How does a helical binder get a grip on a surface made mostly of β-strands? The site on this DUF503 domain-containing protein mixes valine, isoleucine and leucine with a few polar side chains, while a neighboring helix adds a lysine and an arginine. A binder has to reconcile greasy, polar and charged chemistry on a single face.

Target sequence: MIVIALLTLDIHIPHAHSLKDKRMIVRSLKDRLRAKFNVSVSEVDHQELWQRAQVSVVTVGSDESFLQKVLEEAADEAERIAPECMIQTNIEIV

Starting design, a 90-residue minibinder: SKAEARRVGKLSSKLISILRQMKKVLPDDDDAQNVLNLLIGGIKAEAKSKNEKDMRRLGKMTAKLVALFLAPGNGKIQKLLAEFIAAVNS

Backbone model:
């Protein structure tokens, strides 16, 4: 039985000085998460705000506990990638 | 049963076809391409179980994800999503 797991990252970027700065930070975050984990990553809200981003991380599989662990590790990695940001995380099985 | 396996094969092929059509209406570099690839892979994996209830359950969850993240503001995706939901419920 295949399930879908979703991590939501609500990101505050207090030191972004332009939309370009924010987009570079978010692009780096997305690329690095995709490279490390078998996940899809999308910016899903606040695309026009300099200091906000909502990022969705999605994965699928048959082992719910493993998917939870992957997303917990992805959330920890997001904190390491962007330590200057404040990130709130939520993980759910869809 | 052989009949259930055929229904699952037909359903999964239809669902995958619709998700591929969604990919065609989106820019090649859109983040949604990666999401859709992952969802297609999930449907392919579930089809191996040949379990119609599990396939329909995954179809419904897939539709919810598309509705939340891909369909807002996109009429072409909204139309394809309606077709997807109809197939899941057929």
């Amino acid at each position: 039985m295949i399930v879908i797991a979703l991590l939501t990252l609500d990101i505050h970027i207090p030191h972004a000085h332009s939309l370009k700065d924010k987009r570079m930070i978010v692009r780096s975050l997305k690329d690095r998460l995709r490279a490390k984990f078998n996940v899809s990553v999308s910016e899903v809200d606040h695309q026009e705000l300099w200091q906000r981003a909502q990022v969705s991380v999605v994965t699928v599989g048959s082992d719910e506990s493993f998917l939870q662990k992957v997303l917990e590790e992805a959330a920890d990695e997001a904190e390491r990638i962007a330590p200057e940001c404040m990130i709130q995380t939520n993980i759910e099985i869809v | 049963s052989k009949a259930e396996a055929r229904r699952v094969g037909k359903l999964s092929s239809k669902l995958i076809s619709i998700l591929r059509q969604m990919k065609k209406v989106l820019p090649d570099d859109d983040d949604a391409q990666n999401v859709l690839n992952l969802l297609i892979g999930g449907i392919k994996a579930e089809a191996k179980s040949k379990n119609e209830k599990d396939m329909r359950r995954l179809g419904k969850m897939t539709a919810k994800l598309v509705a939340l993240f891909l369909a807002p503001g996109n009429g072409k995706i909204q139309k394809l999503l309606a077709e997807f939901i109809a197939a899941v419920n057929s």

Every structure and binding effect described here is computed rather than measured. Each mutant is made from the best design so far, the incumbent, and compared with it.

## Mutant 1: Asn34 to Leu

Binder Asn34, in helix 2, only grazes target Arg34 and Ser40. With leucine in its place, predicted affinity for the target falls sharply, and the starting design remains the incumbent. The mutant cannot be placed reliably on the target. A greasy side chain may be unwelcome beside these polar residues, but such light contacts do not explain so large a loss.

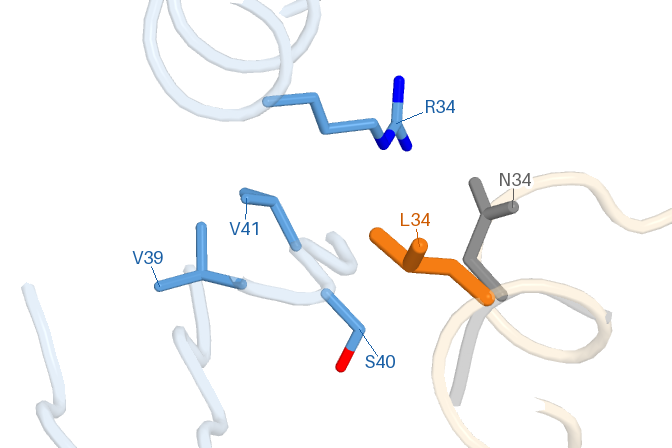
Asn34 to Leu, overlaid on the earlier design's pose, with the old side chain in gray, the new one in orange, and target Arg34, Val39, Ser40 and Val41 in blue. Dashes in these pictures mark polar contacts in a single prediction; some don't hold up in repeat predictions, and the text doesn't count them.

## Mutant 2: Asp54 to Lys

Binder Asp54, in helix 3, rests against target Met1, and lysine reverses its charge. The mutation is predicted to be strongly unfavorable for binding and is dropped. No dependable model of the complex emerges. A long, positive side chain may sit poorly by the target's amino terminus, which can itself carry a positive charge.

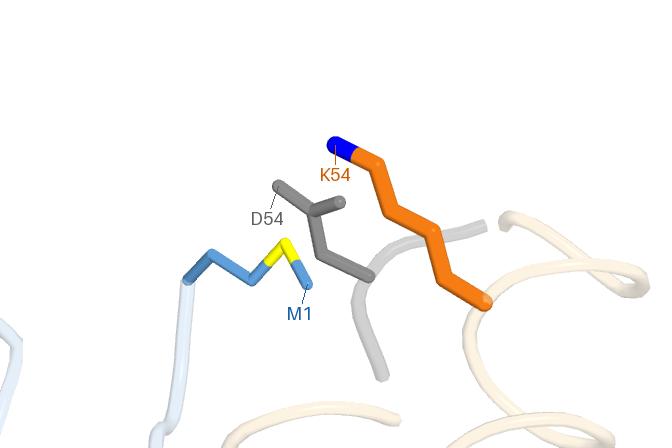
Asp54 to Lys, shown with target Met1.

## Mutant 3: Leu38 to His

Binder Leu38, in helix 2, lies across target Val58, Thr59 and Val60. The computed verdict on histidine here is that it makes little difference, so leucine stays. His38 takes different partners, forming a hydrogen bond to target Asn38 and leaning on Val39 and Ser40, while binder Asn34 also settles against Ser40. These contacts plausibly make up for the hydrophobic ones given away.

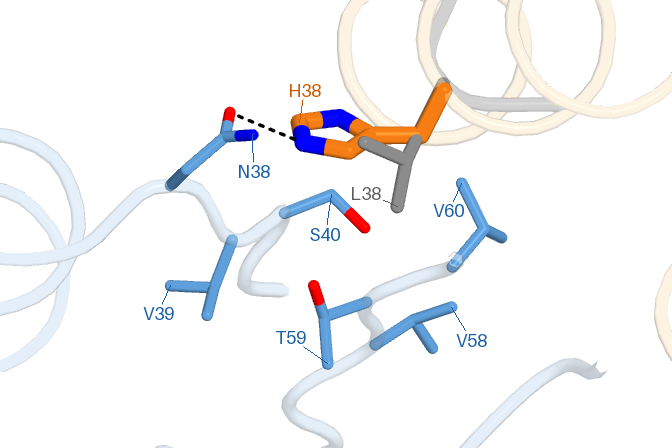
Leu38 to His, shown with target Asn38, Val39, Ser40, Val58, Thr59 and Val60.

## Mutant 4: Val35 to Leu

Binder Val35, in helix 2, touches target Ser40. Placed in the incumbent, leucine appears favorable to modelled binding, and this mutant becomes the new incumbent. Leu35 keeps the Ser40 contact, adds a backbone hydrogen bond with that residue and reaches target Val58. Leucine extends one carbon farther than valine, which probably lets it cover hydrophobic surface that the shorter side chain misses.

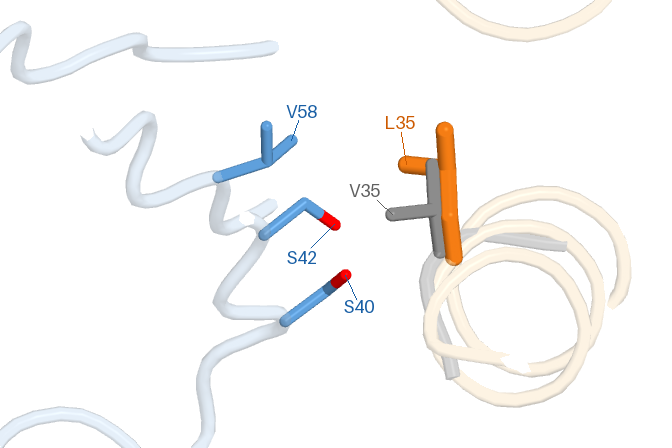
Val35 to Leu, shown with target Ser40, Ser42 and Val58.

## Mutant 5: Leu58 to Lys

Binder Leu58, in helix 3, nestles against target Ile2 and Ile4. The lysine mutant's predicted affinity drops steeply, and the incumbent stands. The modelling settles on no trustworthy bound arrangement. The likely cost is a charge brought against two isoleucines, whose side chains offer nothing to replace the water it would have to shed.

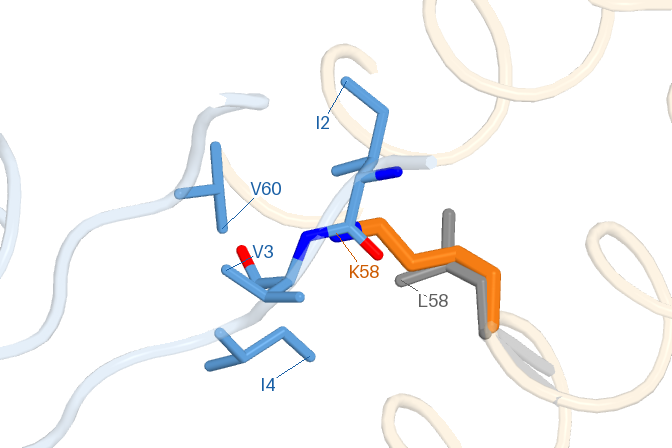
Leu58 to Lys, overlaid on the earlier design's pose, with target Ile2, Val3, Ile4 and Val60.

## Mutant 6: Asp31 to Lys

Binder Asp31, in helix 2, forms salt bridges with target Lys30 and Arg34 and touches Ser42. Changing it to lysine is computed to be highly unfavorable for binding, so aspartate is kept. The mutant's position on the target is uncertain. Reversing the charge presumably removes both salt bridges and sets a positive group against two others.

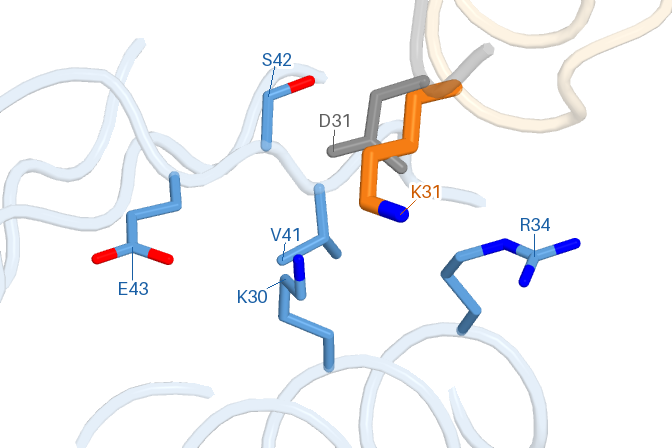
Asp31 to Lys, shown with target Lys30, Arg34, Val41, Ser42 and Glu43.

## Mutant 7: Leu38 to Trp

Tryptophan replaces binder Leu38, which covers target Val58, Thr59 and Val60. The prediction rates this mutant as severely detrimental, and it is set aside. There is no convincing complex to inspect. Since histidine is tolerated here, an aromatic ring as such is unlikely to be the trouble. More probably, the larger, rigid double ring cannot fit between the binder's helix and the target's strands.

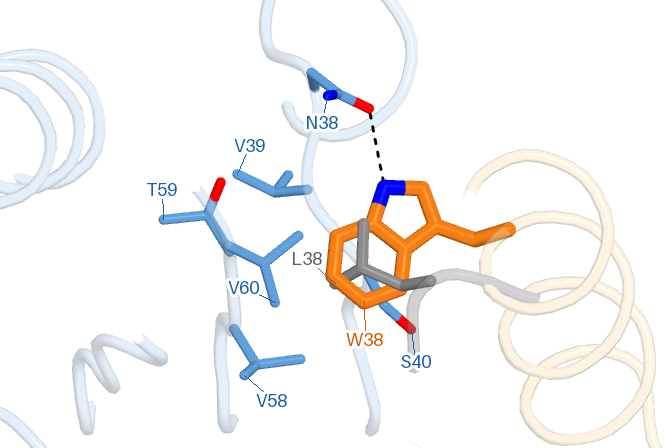
Leu38 to Trp, shown with target Asn38, Val39, Ser40, Val58, Thr59 and Val60.

## Mutant 8: Leu58 to Asn

Binder Leu58, the partner of target Ile2 and Ile4, becomes asparagine, which is similar in shape but polar. In the incumbent, this change looks very unfavorable to predicted binding and is not kept. Asn58 only brushes Ile2 and loses Ile4. Binder Met61 picks up target Ile4 and binder Leu65 meets target Val94, without rescuing the design. Taken with the lysine result, this suggests that the position needs a hydrophobic side chain, and that being uncharged is not enough.

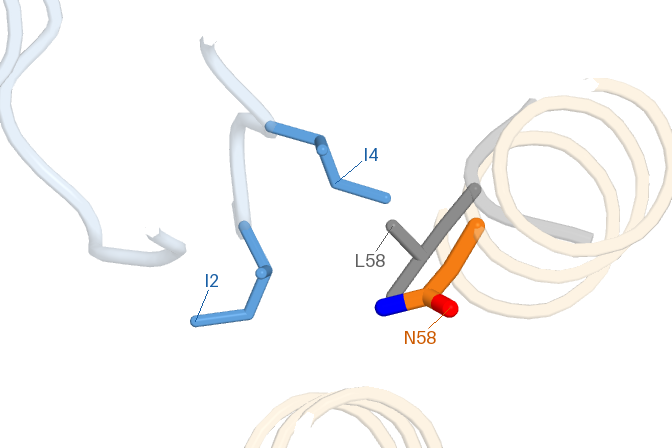
Leu58 to Asn, shown with target Ile2 and Ile4.

## Mutant 9: Asp54 to Ile

Binder Asp54, next to target Met1, is exchanged for the hydrophobic isoleucine. Computed affinity for the target decreases greatly, and the incumbent is unchanged. Ile54 still touches Met1, so the contacts do not account for the loss. With lysine also faring badly, the position may prefer a short, polar side chain.

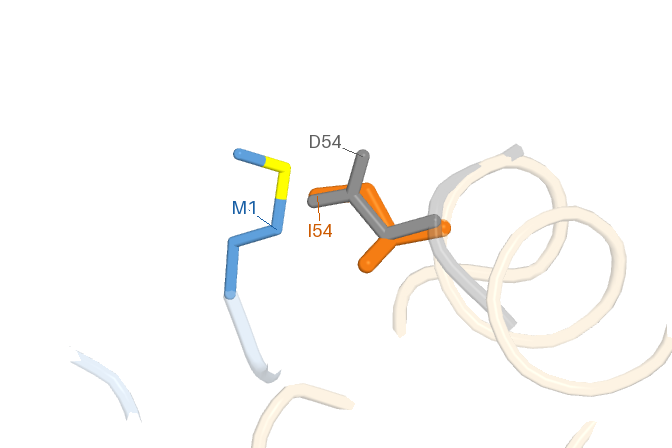
Asp54 to Ile, shown with target Met1.

## Mutant 10: Leu65 to Val

In the incumbent, binder Leu65 of helix 3 sits against target Ile4. Shortening it to valine is predicted to be favorable for binding, and the mutation is carried forward alongside Leu35. Val65 retains Ile4 and also meets target Val94, and binder Lys64 gains a contact with Val94 too. The smaller side chain may let this part of the helix lie more snugly on the strands, outweighing valine's generally lower preference for helices.

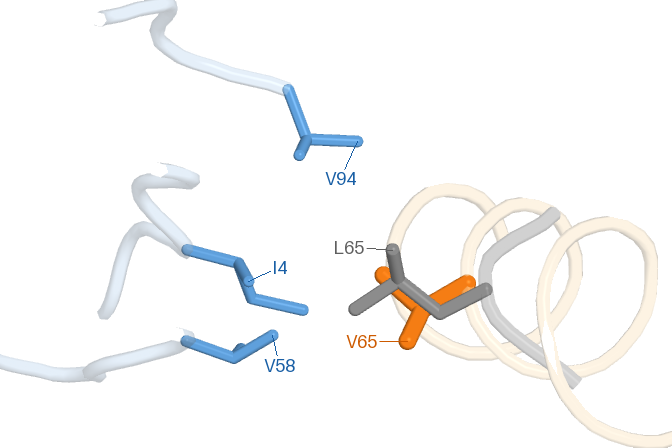
Leu65 to Val, shown with target Ile4, Val58 and Val94.

## Mutant 11: Leu58 to Lys

Lysine again replaces binder Leu58, this time in the incumbent carrying Val65, where the leucine still contacts target Ile2 and Ile4. The computed verdict is strongly detrimental, and leucine stays. Once more, no reliable binding geometry is found. The change at position 65 apparently does nothing to make the two isoleucines more hospitable to a charge.

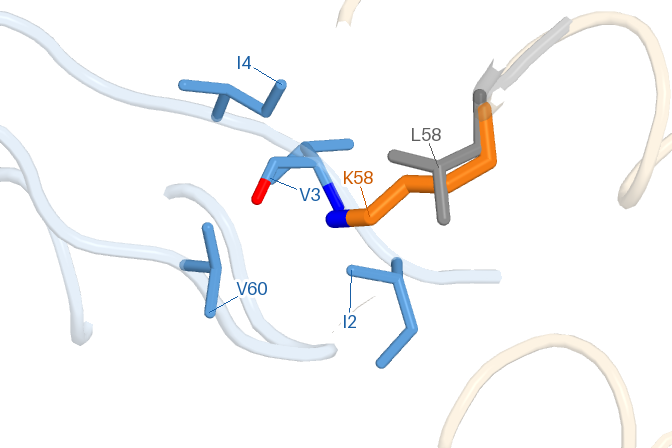
Leu58 to Lys, overlaid on the earlier design's pose, with target Ile2, Val3, Ile4 and Val60.

## Mutant 12: Leu38 to Met

Binder Leu38 now touches target Ser40 as well as Val58, Thr59 and Val60. Methionine in its place seems inconsequential for predicted binding, and the incumbent keeps leucine. Met38 holds all four partners and extends to target Asn38 and Val39, so a wider footprint need not mean a better design. The position appears to accept medium-sized side chains of varied chemistry, though not the bulk of tryptophan.

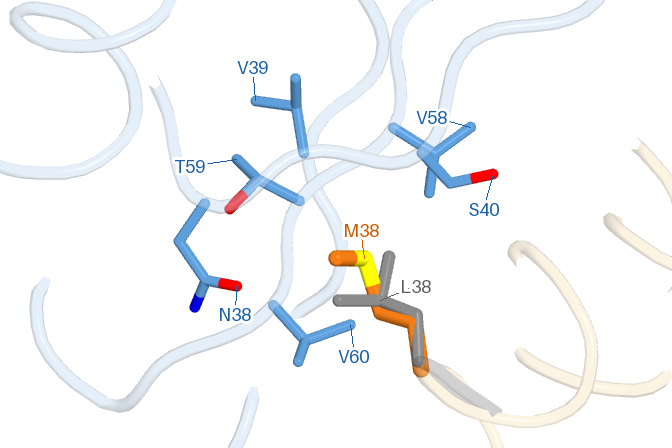
Leu38 to Met, shown with target Asn38, Val39, Ser40, Val58, Thr59 and Val60.

## Mutant 13: Asp54 to Asn

Asparagine removes the charge of binder Asp54, beside target Met1, while preserving its size. The mutant's predicted affinity is essentially maintained, and the incumbent stays as it is. Asn54 rests on Met1 just as aspartate does. The negative charge therefore looks dispensable. What aspartate and asparagine share, and lysine and isoleucine lack, is a side chain that is both compact and polar.

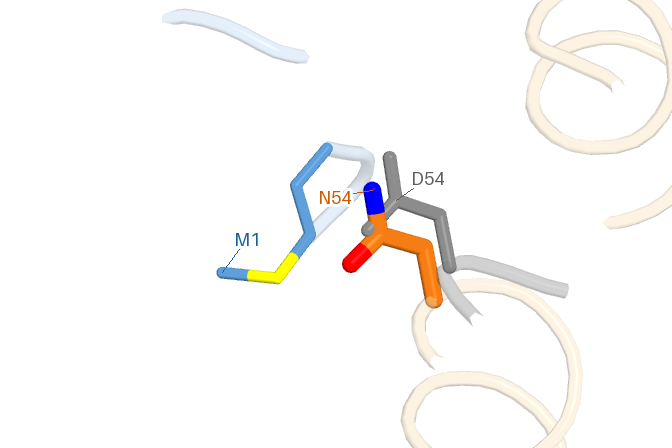
Asp54 to Asn, shown with target Met1.

## Mutant 14: Phe69 to Ile

Binder Phe69, in helix 3, lays its ring against target Leu6, Val44 and Ser56. The change to isoleucine is modelled as favorable for binding, and it joins Leu35 and Val65 in the incumbent. Ile69 keeps Val44 and Ser56 but no longer reaches Leu6, so its contacts alone do not explain the gain. One possibility is that a compact aliphatic group seats more easily on these strands than a broad, rigid ring.

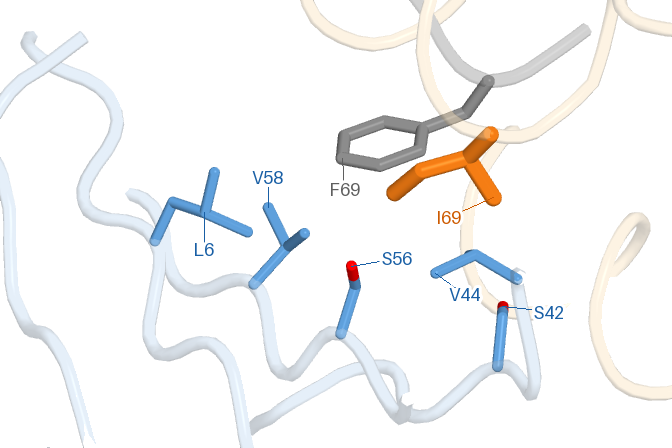
Phe69 to Ile, shown with target Leu6, Ser42, Val44, Ser56 and Val58.

## Mutant 15: Arg57 to Val

Binder Arg57, in helix 3, lies along target Met1. The prediction rates the change to valine as inconsequential, and arginine is retained. Val57 also touches Met1, which suggests that a little nonpolar contact is enough here and that arginine's length and charge add little.

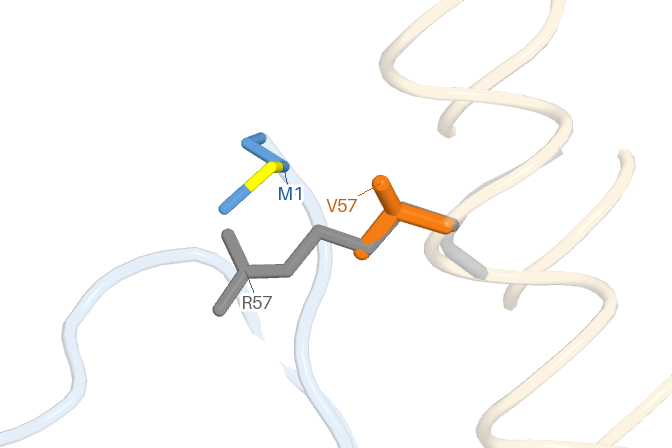
Arg57 to Val, shown with target Met1.

## Mutant 16: Asp54 to Asn

Binder Asp54, still against target Met1, is changed to asparagine in the incumbent that now carries Ile69. In this setting the mutation appears neutral for computed binding, and it is not adopted. Asn54 preserves the Met1 contact. The agreement between two backgrounds supports the idea that size and polarity matter more here than a negative charge.

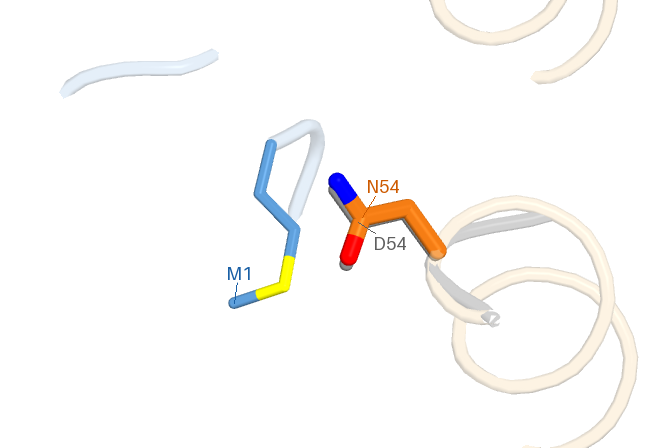
Asp54 to Asn, shown with target Met1.

## Mutant 17: Met61 to Gln

Binder Met61, in helix 3, spans target Val3, Ile4 and Val94. With glutamine there, expected affinity for the target is about the same, and methionine stays. Gln61 keeps Ile4 and Val94 while letting go of Val3. Glutamine has a similar length and flexibility, so its methylene groups may supply enough of the same packing.

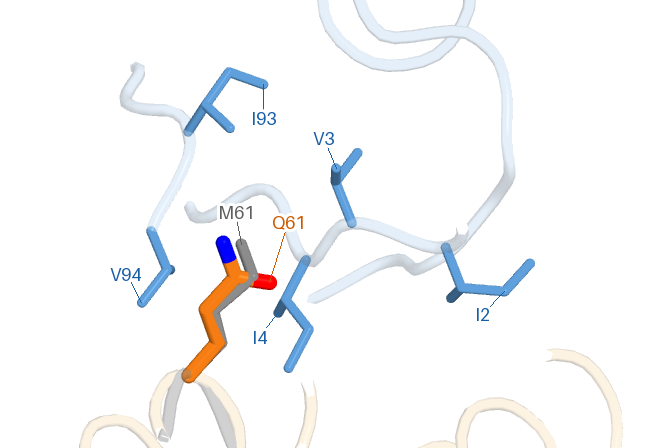
Met61 to Gln, shown with target Ile2, Val3, Ile4, Ile93 and Val94.

## The resulting design

The best design overall is mutant 14, which combines Val35 to Leu, Leu65 to Val and Phe69 to Ile. It is predicted to bind far better than the starting design, and its interface is modelled with confidence.

Final sequence: SKAEARRVGKLSSKLISILRQMKKVLPDDDDAQNLLNLLIGGIKAEAKSKNEKDMRRLGKMTAKVVALILAPGNGKIQKLLAEFIAAVNS

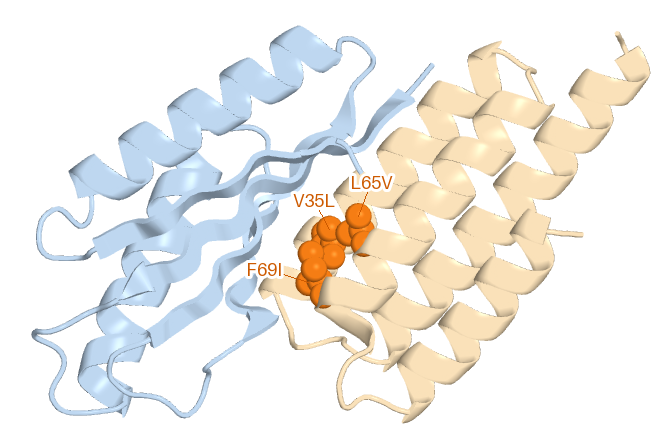
The whole final complex, with the target in pale blue, the binder in pale orange and the side chains that differ from the start as orange spheres.

## What this target wants from a binder

The predictions favor two helices that lay mostly aliphatic side chains across the target's strands, together with an acidic residue facing the target's helix. Binder Asp31 fills that last role by pairing with target Lys30 and Arg34. Binder position 58 appears to need a hydrophobic residue such as leucine against target Ile2 and Ile4. Nearby, binder Ala45 and Glu46 also touch Ile2, with Glu46 hydrogen bonding to its backbone, and farther along binder Leu68 meets target Leu6. These three binder positions are untested.

Across the strands, fit seems to count for more than bulk. The models prefer leucine to valine at binder position 35, where it reaches target Val58. They prefer the smaller valine at 65, against target Ile4 and Val94, and isoleucine over phenylalanine at 69, against target Val44 and Ser56. Binder position 38 takes a medium-sized residue, whether leucine, methionine or histidine, and 54 does best with a short polar one, aspartate or asparagine. There is some freedom at 57 and 61, which accept valine and glutamine respectively.

The binder changes that the predictions argue against are a positive charge at 31, leucine at 34, tryptophan at 38, lysine or isoleucine at 54, and a polar or charged side chain at 58.